# A nanobody against a bacterial S4 domain protein

A proline stands at the head of a short helix on this target, offering a nonpolar ring just ahead of a glutamine and a glutamate. Nearby runs a stretch of backbone with hydrogen-bonding groups to spare. The target is an RNA-binding S4 domain-containing protein from Gammaproteobacteria, and the binder is a nanobody of 119 residues.

Target sequence: MAESVRLDRWLWAARFFKTRRLAVDAIKGGKVDVDGVRAKPARAVRAGNRLLIRKGPQTFEVDVEGLAEQRGPAPQAEALYTETDASVRA

Starting nanobody: EVQLQESGGGLVQAGGSLRLSCAASGRTDSIALMGWFRQAPGKEREFVAEIIVRRGSTYYADSVKGRFTISRDNAKNTVYLQMNSLKPEDTAVYYCAAILRGTFIQYYWGQGTQVTVSS

Co-folded model of the target and the binder:
């Protein structure tokens, strides 16, 4: 079985949200999809999942590359995902 | 699972230059990030520079910005640290580091290479 992390913790560790509470609020507000499905905060995230993250006026589409349960420096956070070409152009 | 081998360290006069290399072997297609840390005697290991493999984004410690450049040879799984305008304060053992994709983040470390900058 592949290792996983809760969606809310992953989003915080990857620095999409400054706090876990903000990540939880965004997920509950319908701002985050995992593999095309509206997710809950405890949704298991694994390498290979594709996330759609709506943050204010921006939408990010990312492929999960790695996992972390803690929030590290920005380079480590960037190692957790790759932004898709569609997201970069938007 | 990944092995890292540093080279290029040595003795250099202040103001001089050195180029460090780090060759990766093993699970090299899974490397997400490579970089350099250093440790002077009696001090903690400190961040120097990192490069994100897929994006090419680079990050530097404030103490080395403008003097050091990290780069990567895409074909060889090798990263380089070009160190210019060296100061005695840069004297340390320099360690190559890597993070692999697809699992929880952890650093894999090389054995280190000594850099000594004389005044």
């Amino acid at each position: 079985m592949a290792e996983s992390v809760r969606l809310d913790r992953w989003l915080w560790a990857a620095r999409f949200f400054k706090t876990r509470r903000l990540a939880v609020d965004a997920i509950k507000g319908g701002k985050v999809d995992v593999d095309g499905v509206r997710a809950k905060p405890a949704r298991a995230v694994r390498a290979g999942n594709r996330l759609l993250i709506r943050k204010g006026p921006q939408t990010f589409e990312v492929d999960v590359e790695g996992l972390a349960e803690q929030r590290g420096p920005a380079p480590q956070a960037e190692a957790l995902y790759t932004e898709t070409d569609a997201s970069v152009r938007a | 699972e990944v092995q890292l081998q540093e080279s290029g360290g040595g003795l250099v006069q202040a103001g001089g230059s050195l180029r460090l290399s780090c060759a990766a072997s093993g699970r090299t297609d899974s490397i997400a990030l490579m970089g350099w840390f250093r440790q002077a005697p009696g001090k903690e290991r400190e961040f120097v520079a990192e490069i994100i493999v897929r994006r090419g984004s680079t990050y530097y410690a404030d103490s080395v910005k403008g003097r050091f450049t990290i780069s990567r040879d895409n074909a060889k799984n090798t990263v380089y640290l070009q160190m210019n305008s060296l100061k005695p304060e840069d004297t340390a053992v320099y360690y190559c580091a890597a993070i692999l994709r697809g699992t929880f983040i952890q650093y894999y470390w090389g054995q280190g290479t000594q850099v000594t900058v004389s005044s």

All structures and binding outcomes here are computed predictions, not measurements. Numbering is sequential along each chain, with no antibody scheme applied. Each step changes the parent sequence, meaning the best nanobody so far.

At the start, binder residues 102, 103 and 105 in CDR3 form backbone hydrogen bonds with the target's Glu65 and Leu67. Ile52 and Tyr59 in CDR2 lie against the target's Pro75 and Glu78.

## Step 1: I52K and T103G

Together, I52K and T103G raise the predicted affinity. Ile52 offers the target's Pro75 and Glu78 only nonpolar contact, whereas lysine forms a salt bridge with Glu78 and hydrogen bonds to the backbone of Glu78 and Tyr81. An amine plausibly suits this polar end of the helix. Gly103 gives up threonine's hydrogen bond to the target's Glu3 but keeps the backbone bond to Leu67. Neither change is tested alone, and both carry forward.

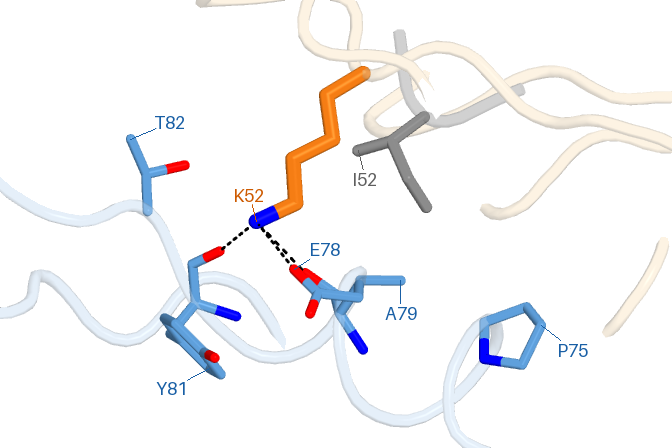
I52K beside the target's Pro75, Glu78, Ala79, Tyr81 and Thr82, with the old side chain gray, the new one orange and target residues blue. Each close-up shows one of several predicted models, with close polar atoms joined by dashes; the text follows the consensus of the predictions, so the two can differ.

## Step 2: E50W, Y59R, G103V and F104L

Given these four changes, the variant is expected to surpass the parent sequence. In CDR2, position 50 trades contact with the target's Pro75 for a hydrogen bond to its backbone and contact with Glu78. Arg59 stays against Pro75 and forms a salt bridge with Glu78, while the binder's Lys52 loses its own.

In CDR3, Val103 adds contact with the target's Met1. Leu104 keeps phenylalanine's contacts with Leu67, Ala68 and Glu69, but meets Ala2 instead of Glu3 and Val5. All four changes enter the parent sequence.

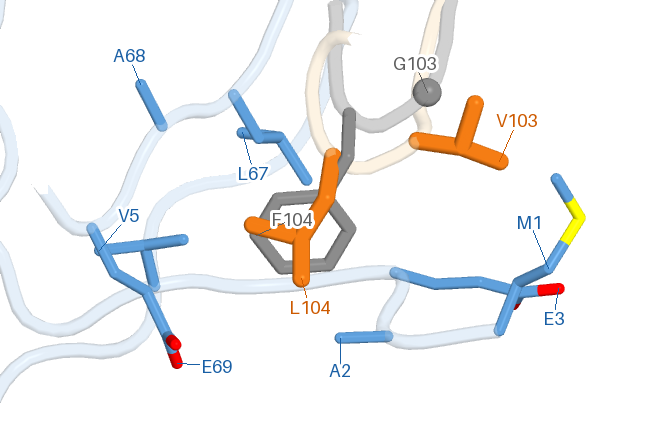
F104L and G103V with the target's Met1, Ala2, Glu3, Val5 and Leu67 to Glu69.

## Step 3: L104F

Against the target, the L104F form is predicted to perform worse than the parent sequence. The ring regains the target's Glu3 and Val5 and leaves Ala2. Elsewhere, the binder's Lys52 loses contact with Ala79, Arg101 loses Ala47, and Tyr107 loses its hydrogen bond to Gln76. The larger side chain may seat the whole binder slightly differently. This reversal isolates one benefit of the previous step, and Leu104 stays.

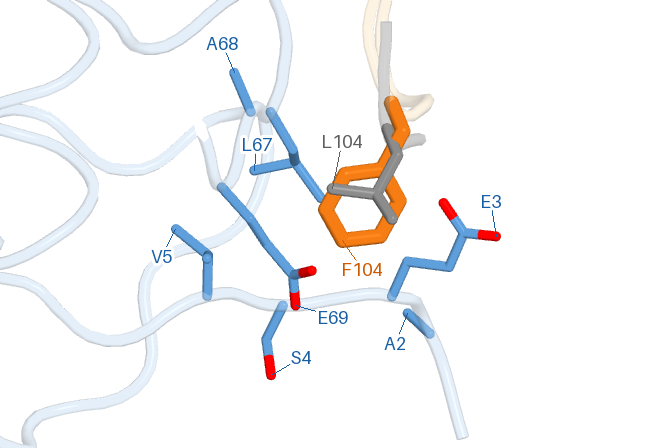
L104F with the target's Ala2 to Val5 and Leu67 to Glu69.

## Step 4: W50Y and V103F

W50Y and V103F render the modelled binder far less sticky. Tyr50 touches the target's Pro75 and hydrogen-bonds to Glu78, but lacks tryptophan's bond to the Pro75 backbone. Phe103 retains the backbone link to Leu67 and loses Met1. The same three outlying contacts disappear as in step 3. These modest shifts do not fully explain so large a drop, and neither change is kept.

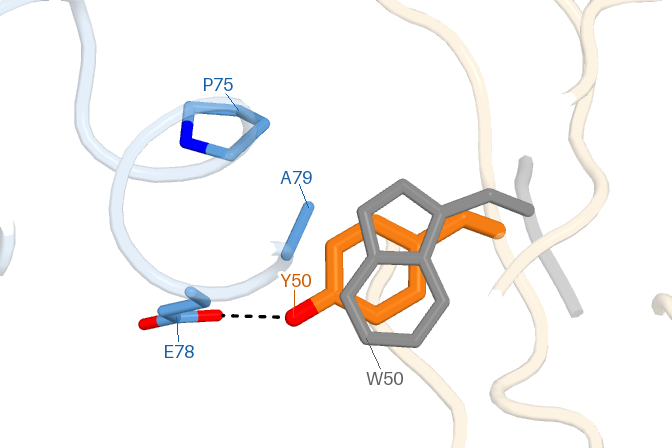
W50Y beside the target's Pro75, Glu78 and Ala79.

## Step 5: S57N

With S57N, predicted binding improves. Ser57 in CDR2 has no steady partner, and the longer asparagine just grazes the target's Thr82. Its amide may suit this polar edge of the site, though such faint contact explains little. Asn57 joins the parent sequence.

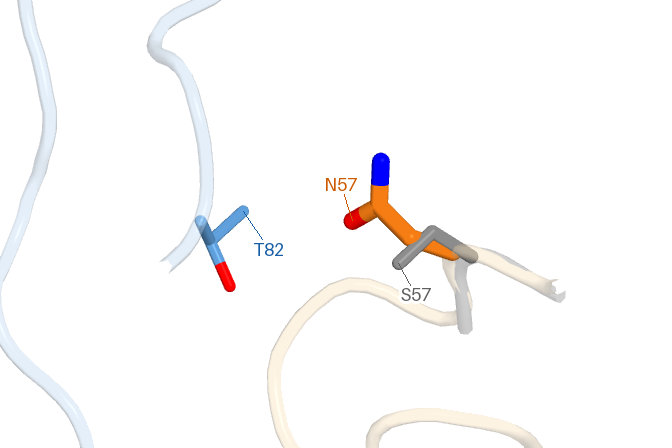
S57N near the target's Thr82.

## Step 6: Y107V

Y107V makes the nanobody bind much worse in the prediction. Tyr107 in CDR3 lies against the target's Gln76 and hydrogen-bonds to it. Valine, short and without a hydroxyl, scarcely reaches that residue. The binder's Trp50 also loses its bond to the Pro75 backbone, and Lys52 loses Ala79, suggesting that the ring helps position the binder along the helix. Tyrosine stays.

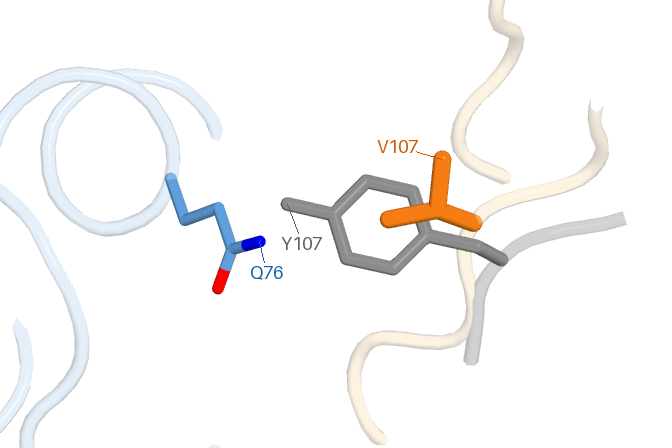
Y107V beside the target's Gln76.

## Step 7: Y107R

The effect of Y107R is a steep fall in predicted affinity. Arginine is long and can donate hydrogen bonds, yet the variant has no reliable placement on the target, so its contacts cannot be read. Taken with valine, this suggests that the target's Gln76 is best met by an aromatic ring. The parent sequence stands.

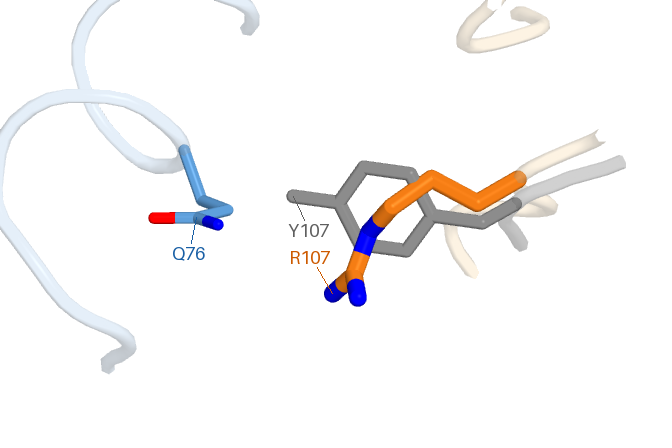
Y107R with the target's Gln76.

## Step 8: G102S

With G102S, the variant is expected to fall far short of the parent sequence. Gly102 in CDR3 forms a backbone hydrogen bond with the target's Glu65, and serine leaves the binding arrangement uncertain. Serine has the same backbone groups, so the likely difficulty is a lack of room or a loop conformation that favors glycine. Gly102 is retained.

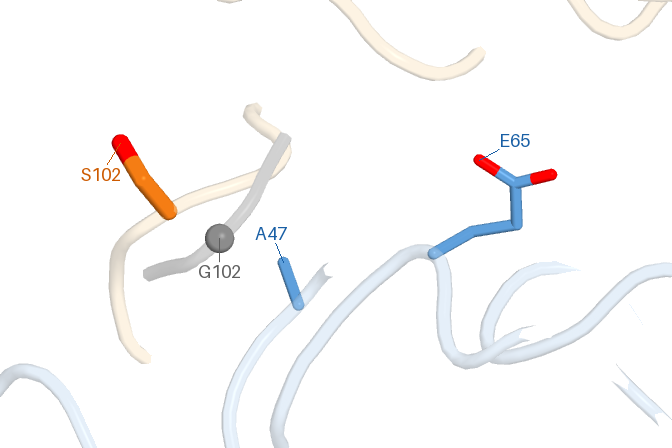
G102S near the target's Ala47 and Glu65.

## Step 9: R59W and I105H

The form carrying R59W and I105H performs far worse than the parent sequence in the computation, with no dependable docking. Tryptophan cannot make Arg59's salt bridge to the target's Glu78. Histidine puts a polar ring where Ile105, bonded through its backbone to Leu67, rests against the target's Gln76 and Leu80. Either change could be responsible, and both are dropped.

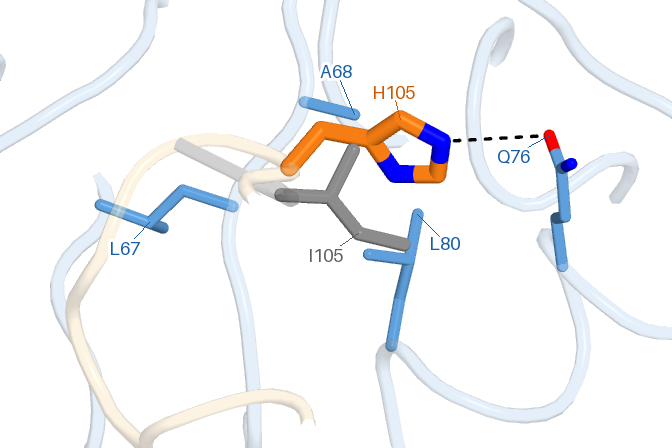
I105H with the target's Leu67, Ala68, Gln76 and Leu80.

## Step 10: N57S, R101P, G102N and L104A

These four changes leave the binder much less sticky by prediction, and no convincing complex emerges. Ser57 undoes step 5. Pro101 removes the charge that pairs with the target's Glu65 and constrains the backbone, Asn102 replaces the sensitive glycine, and Ala104 shrinks the surface offered to Leu67 through Glu69. Their effects cannot be separated, and none carries forward.

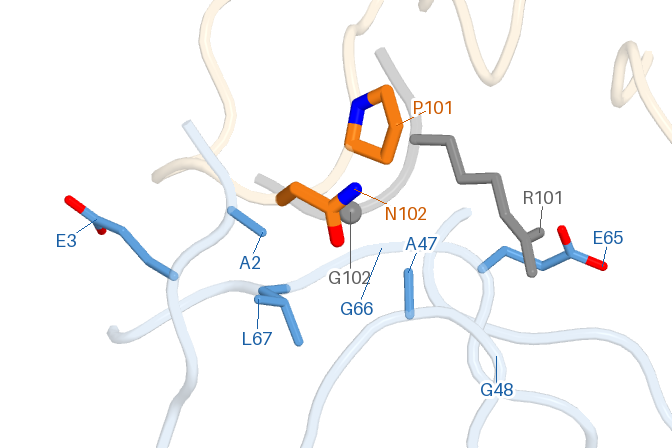
G102N and R101P with the target's Ala2, Glu3, Ala47, Gly48 and Glu65 to Leu67.

## Step 11: L33S and G102D

Under L33S and G102D, predicted binding suffers heavily, and the binder's position is unresolved. Serine shortens the CDR1 side chain that touches the target's Ala79. Aspartate brings both bulk and negative charge toward the target's Glu65. The result fits a need for glycine at 102, although the change at 33 is not isolated. Both are discarded.

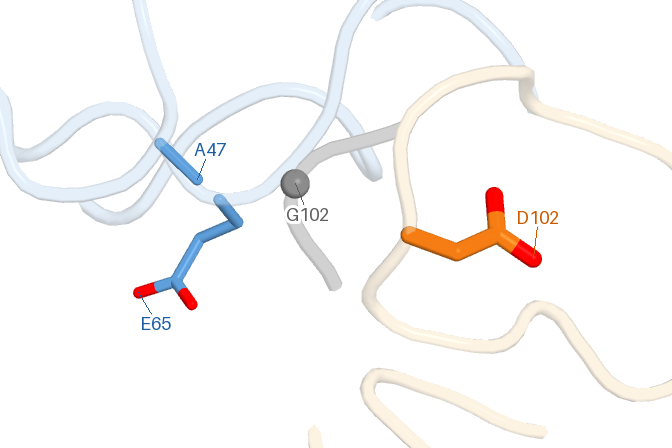
G102D near the target's Ala47 and Glu65.

## Step 12: N57T and L104E

N57T and L104E make the nanobody a far weaker predicted binder, without a trustworthy bound structure. Threonine alters a faint contact with the target's Thr82. Glutamate replaces a leucine lodged among the target's Ala2, Leu67, Ala68 and Glu69. An acid is plausibly unwelcome among nonpolar groups and beside another acid, but the pair is only tested together. The parent sequence is unchanged.

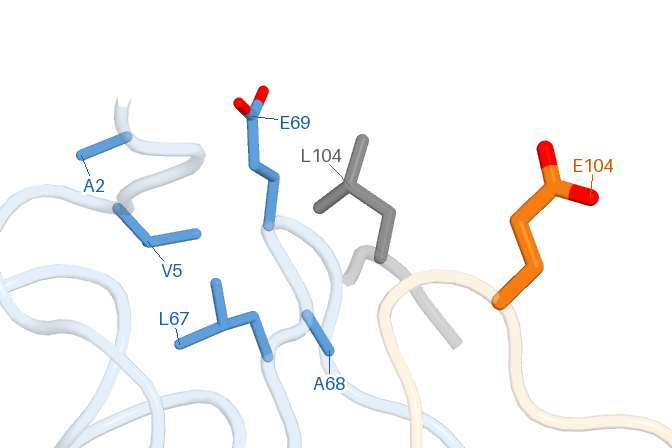
L104E among the target's Ala2, Val5 and Leu67 to Glu69.

## Step 13: R101L and L104V

R101L and L104V together lower the computed affinity sharply, and the complex cannot be modelled with confidence. Leucine might still cover the target's Ala47, as Arg101 does, but cannot form its salt bridge with Glu65. Valine keeps position 104 nonpolar while shortening its reach and adding a branch near the backbone. Either could matter, and neither is adopted.

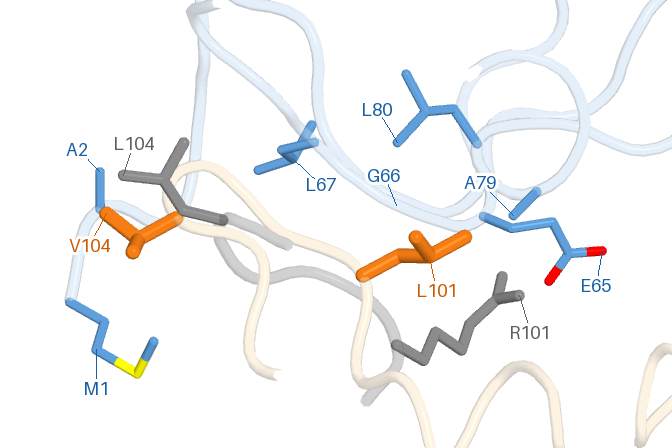
R101L and L104V, laid onto the earlier design's pose, with the target's Met1, Ala2, Glu65 to Leu67, Ala79 and Leu80.

## Step 14: A32N and R59V

Given A32N and R59V, the variant is expected to bind less well than the parent sequence. Asn32 in CDR1 adds a hydrogen bond to the backbone of the target's Ala79, where alanine has no steady contact. Val59, however, loses Pro75 and the salt bridge to Glu78, which it now only brushes. The binder's Tyr107 also stops resting against Gln76. The new bond apparently does not repay these losses, so both changes are set aside.

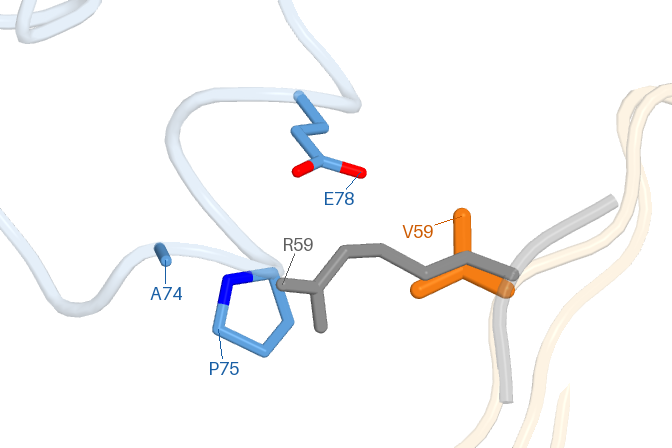
R59V beside the target's Ala74, Pro75 and Glu78.

## Step 15: L33W, V103A, L104G and I105N

This fourfold variant is predicted to perform far below the parent sequence and finds no well-defined position on the target. Trp33 adds bulk at the site facing the target's Ala79. The other changes strip nonpolar surface from the CDR3 segment that pairs with the target's Leu67. Crowding, lost packing and a looser loop are all possible causes. None of the changes is kept.

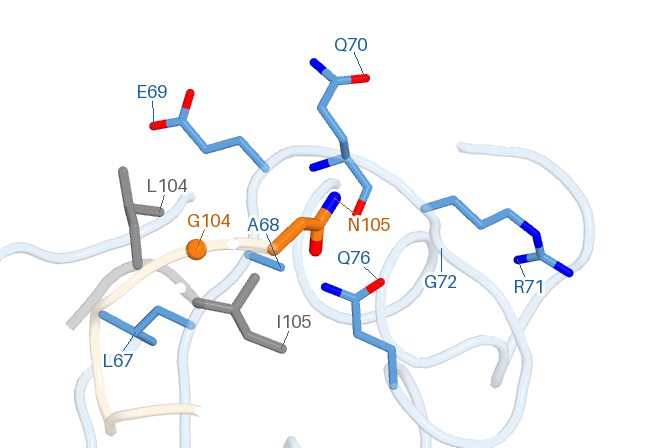
L104G and I105N with the target's Leu67 to Gly72 and Gln76.

## Step 16: L33A and W50E

L33A and W50E render the binder stickier in the model. Ala33 withdraws from the target's Ala79. Glu50, the starting residue restored, now touches Ala79 and gives up tryptophan's contacts with Pro75 and Glu78.

Nearby, the binder's Lys52 trades a hydrogen bond to the target's Thr82 for close packing. Asn57 settles against Thr82 and bonds to the backbone of Glu83, while Tyr107 loses its hydrogen bond to Gln76. Less bulk may let CDR2 sit closer, though neither change can claim the gain alone. Both are kept.

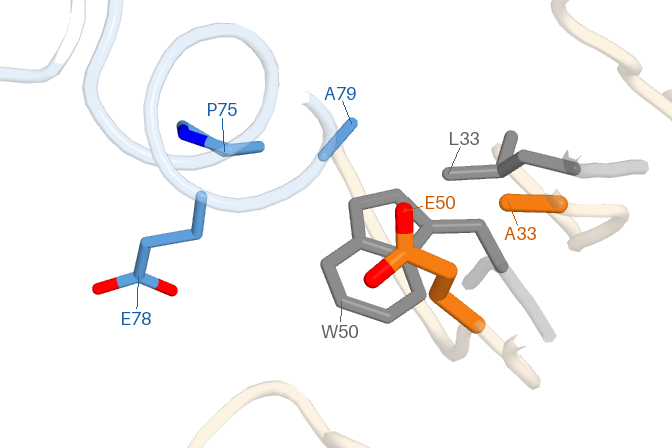
W50E and L33A with the target's Pro75, Glu78 and Ala79.

## The resulting nanobody

The variant from step 16 is the best overall, with a confidently modelled interface and far better predicted binding than the start. Its net changes are L33A, I52K, S57N, Y59R, T103V and F104L.

Final sequence: EVQLQESGGGLVQAGGSLRLSCAASGRTDSIAAMGWFRQAPGKEREFVAEIKVRRGNTRYADSVKGRFTISRDNAKNTVYLQMNSLKPEDTAVYYCAAILRGVLIQYYWGQGTQVTVSS

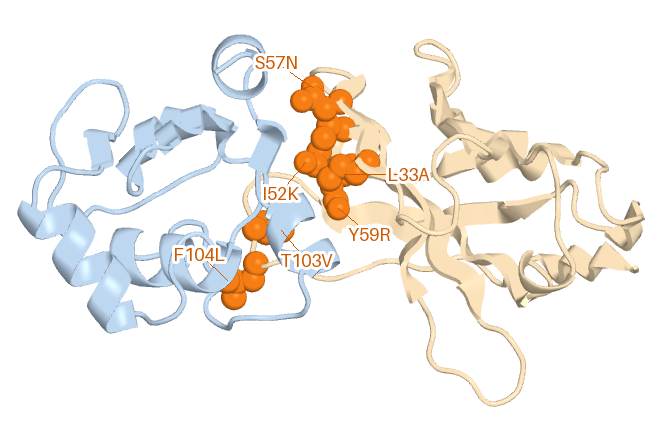
The whole final complex, with the target pale blue, the binder pale orange and side chains that differ from the start as orange spheres.

## What this target wants from a binder

The predictions favor a CDR3 that pairs its backbone with the target's Glu65 and Leu67. Single changes support glycine at binder position 102, leucine over phenylalanine at 104, and tyrosine at 107 against the target's Gln76. The ring at 107 seems to matter more than its hydrogen bond, which the best design lacks. Arg101, paired with the target's Glu65, and the nonpolar Val103 and Ile105 are supported only by combined changes.

Along the target's helix and the strand beyond, the predictions favor long basic and polar side chains. The binder's Arg59 pairs with Glu78, Lys52 bonds to the backbone of Glu78 and Tyr81, and Asn57 reaches Thr82 and Glu83. Binder Arg55 pairs with Asp85, though it sits near the target's like-charged Arg50. The framework's Phe47 covers Pro75, and Ala33 with Glu50 is preferred to the bulkier leucine and tryptophan.

The models argue against adding a side chain at 102 or removing the ring at 107. More tentatively, they disfavor small or acidic residues at 104, polar ones at 105, and the loss of arginine at 59 or 101.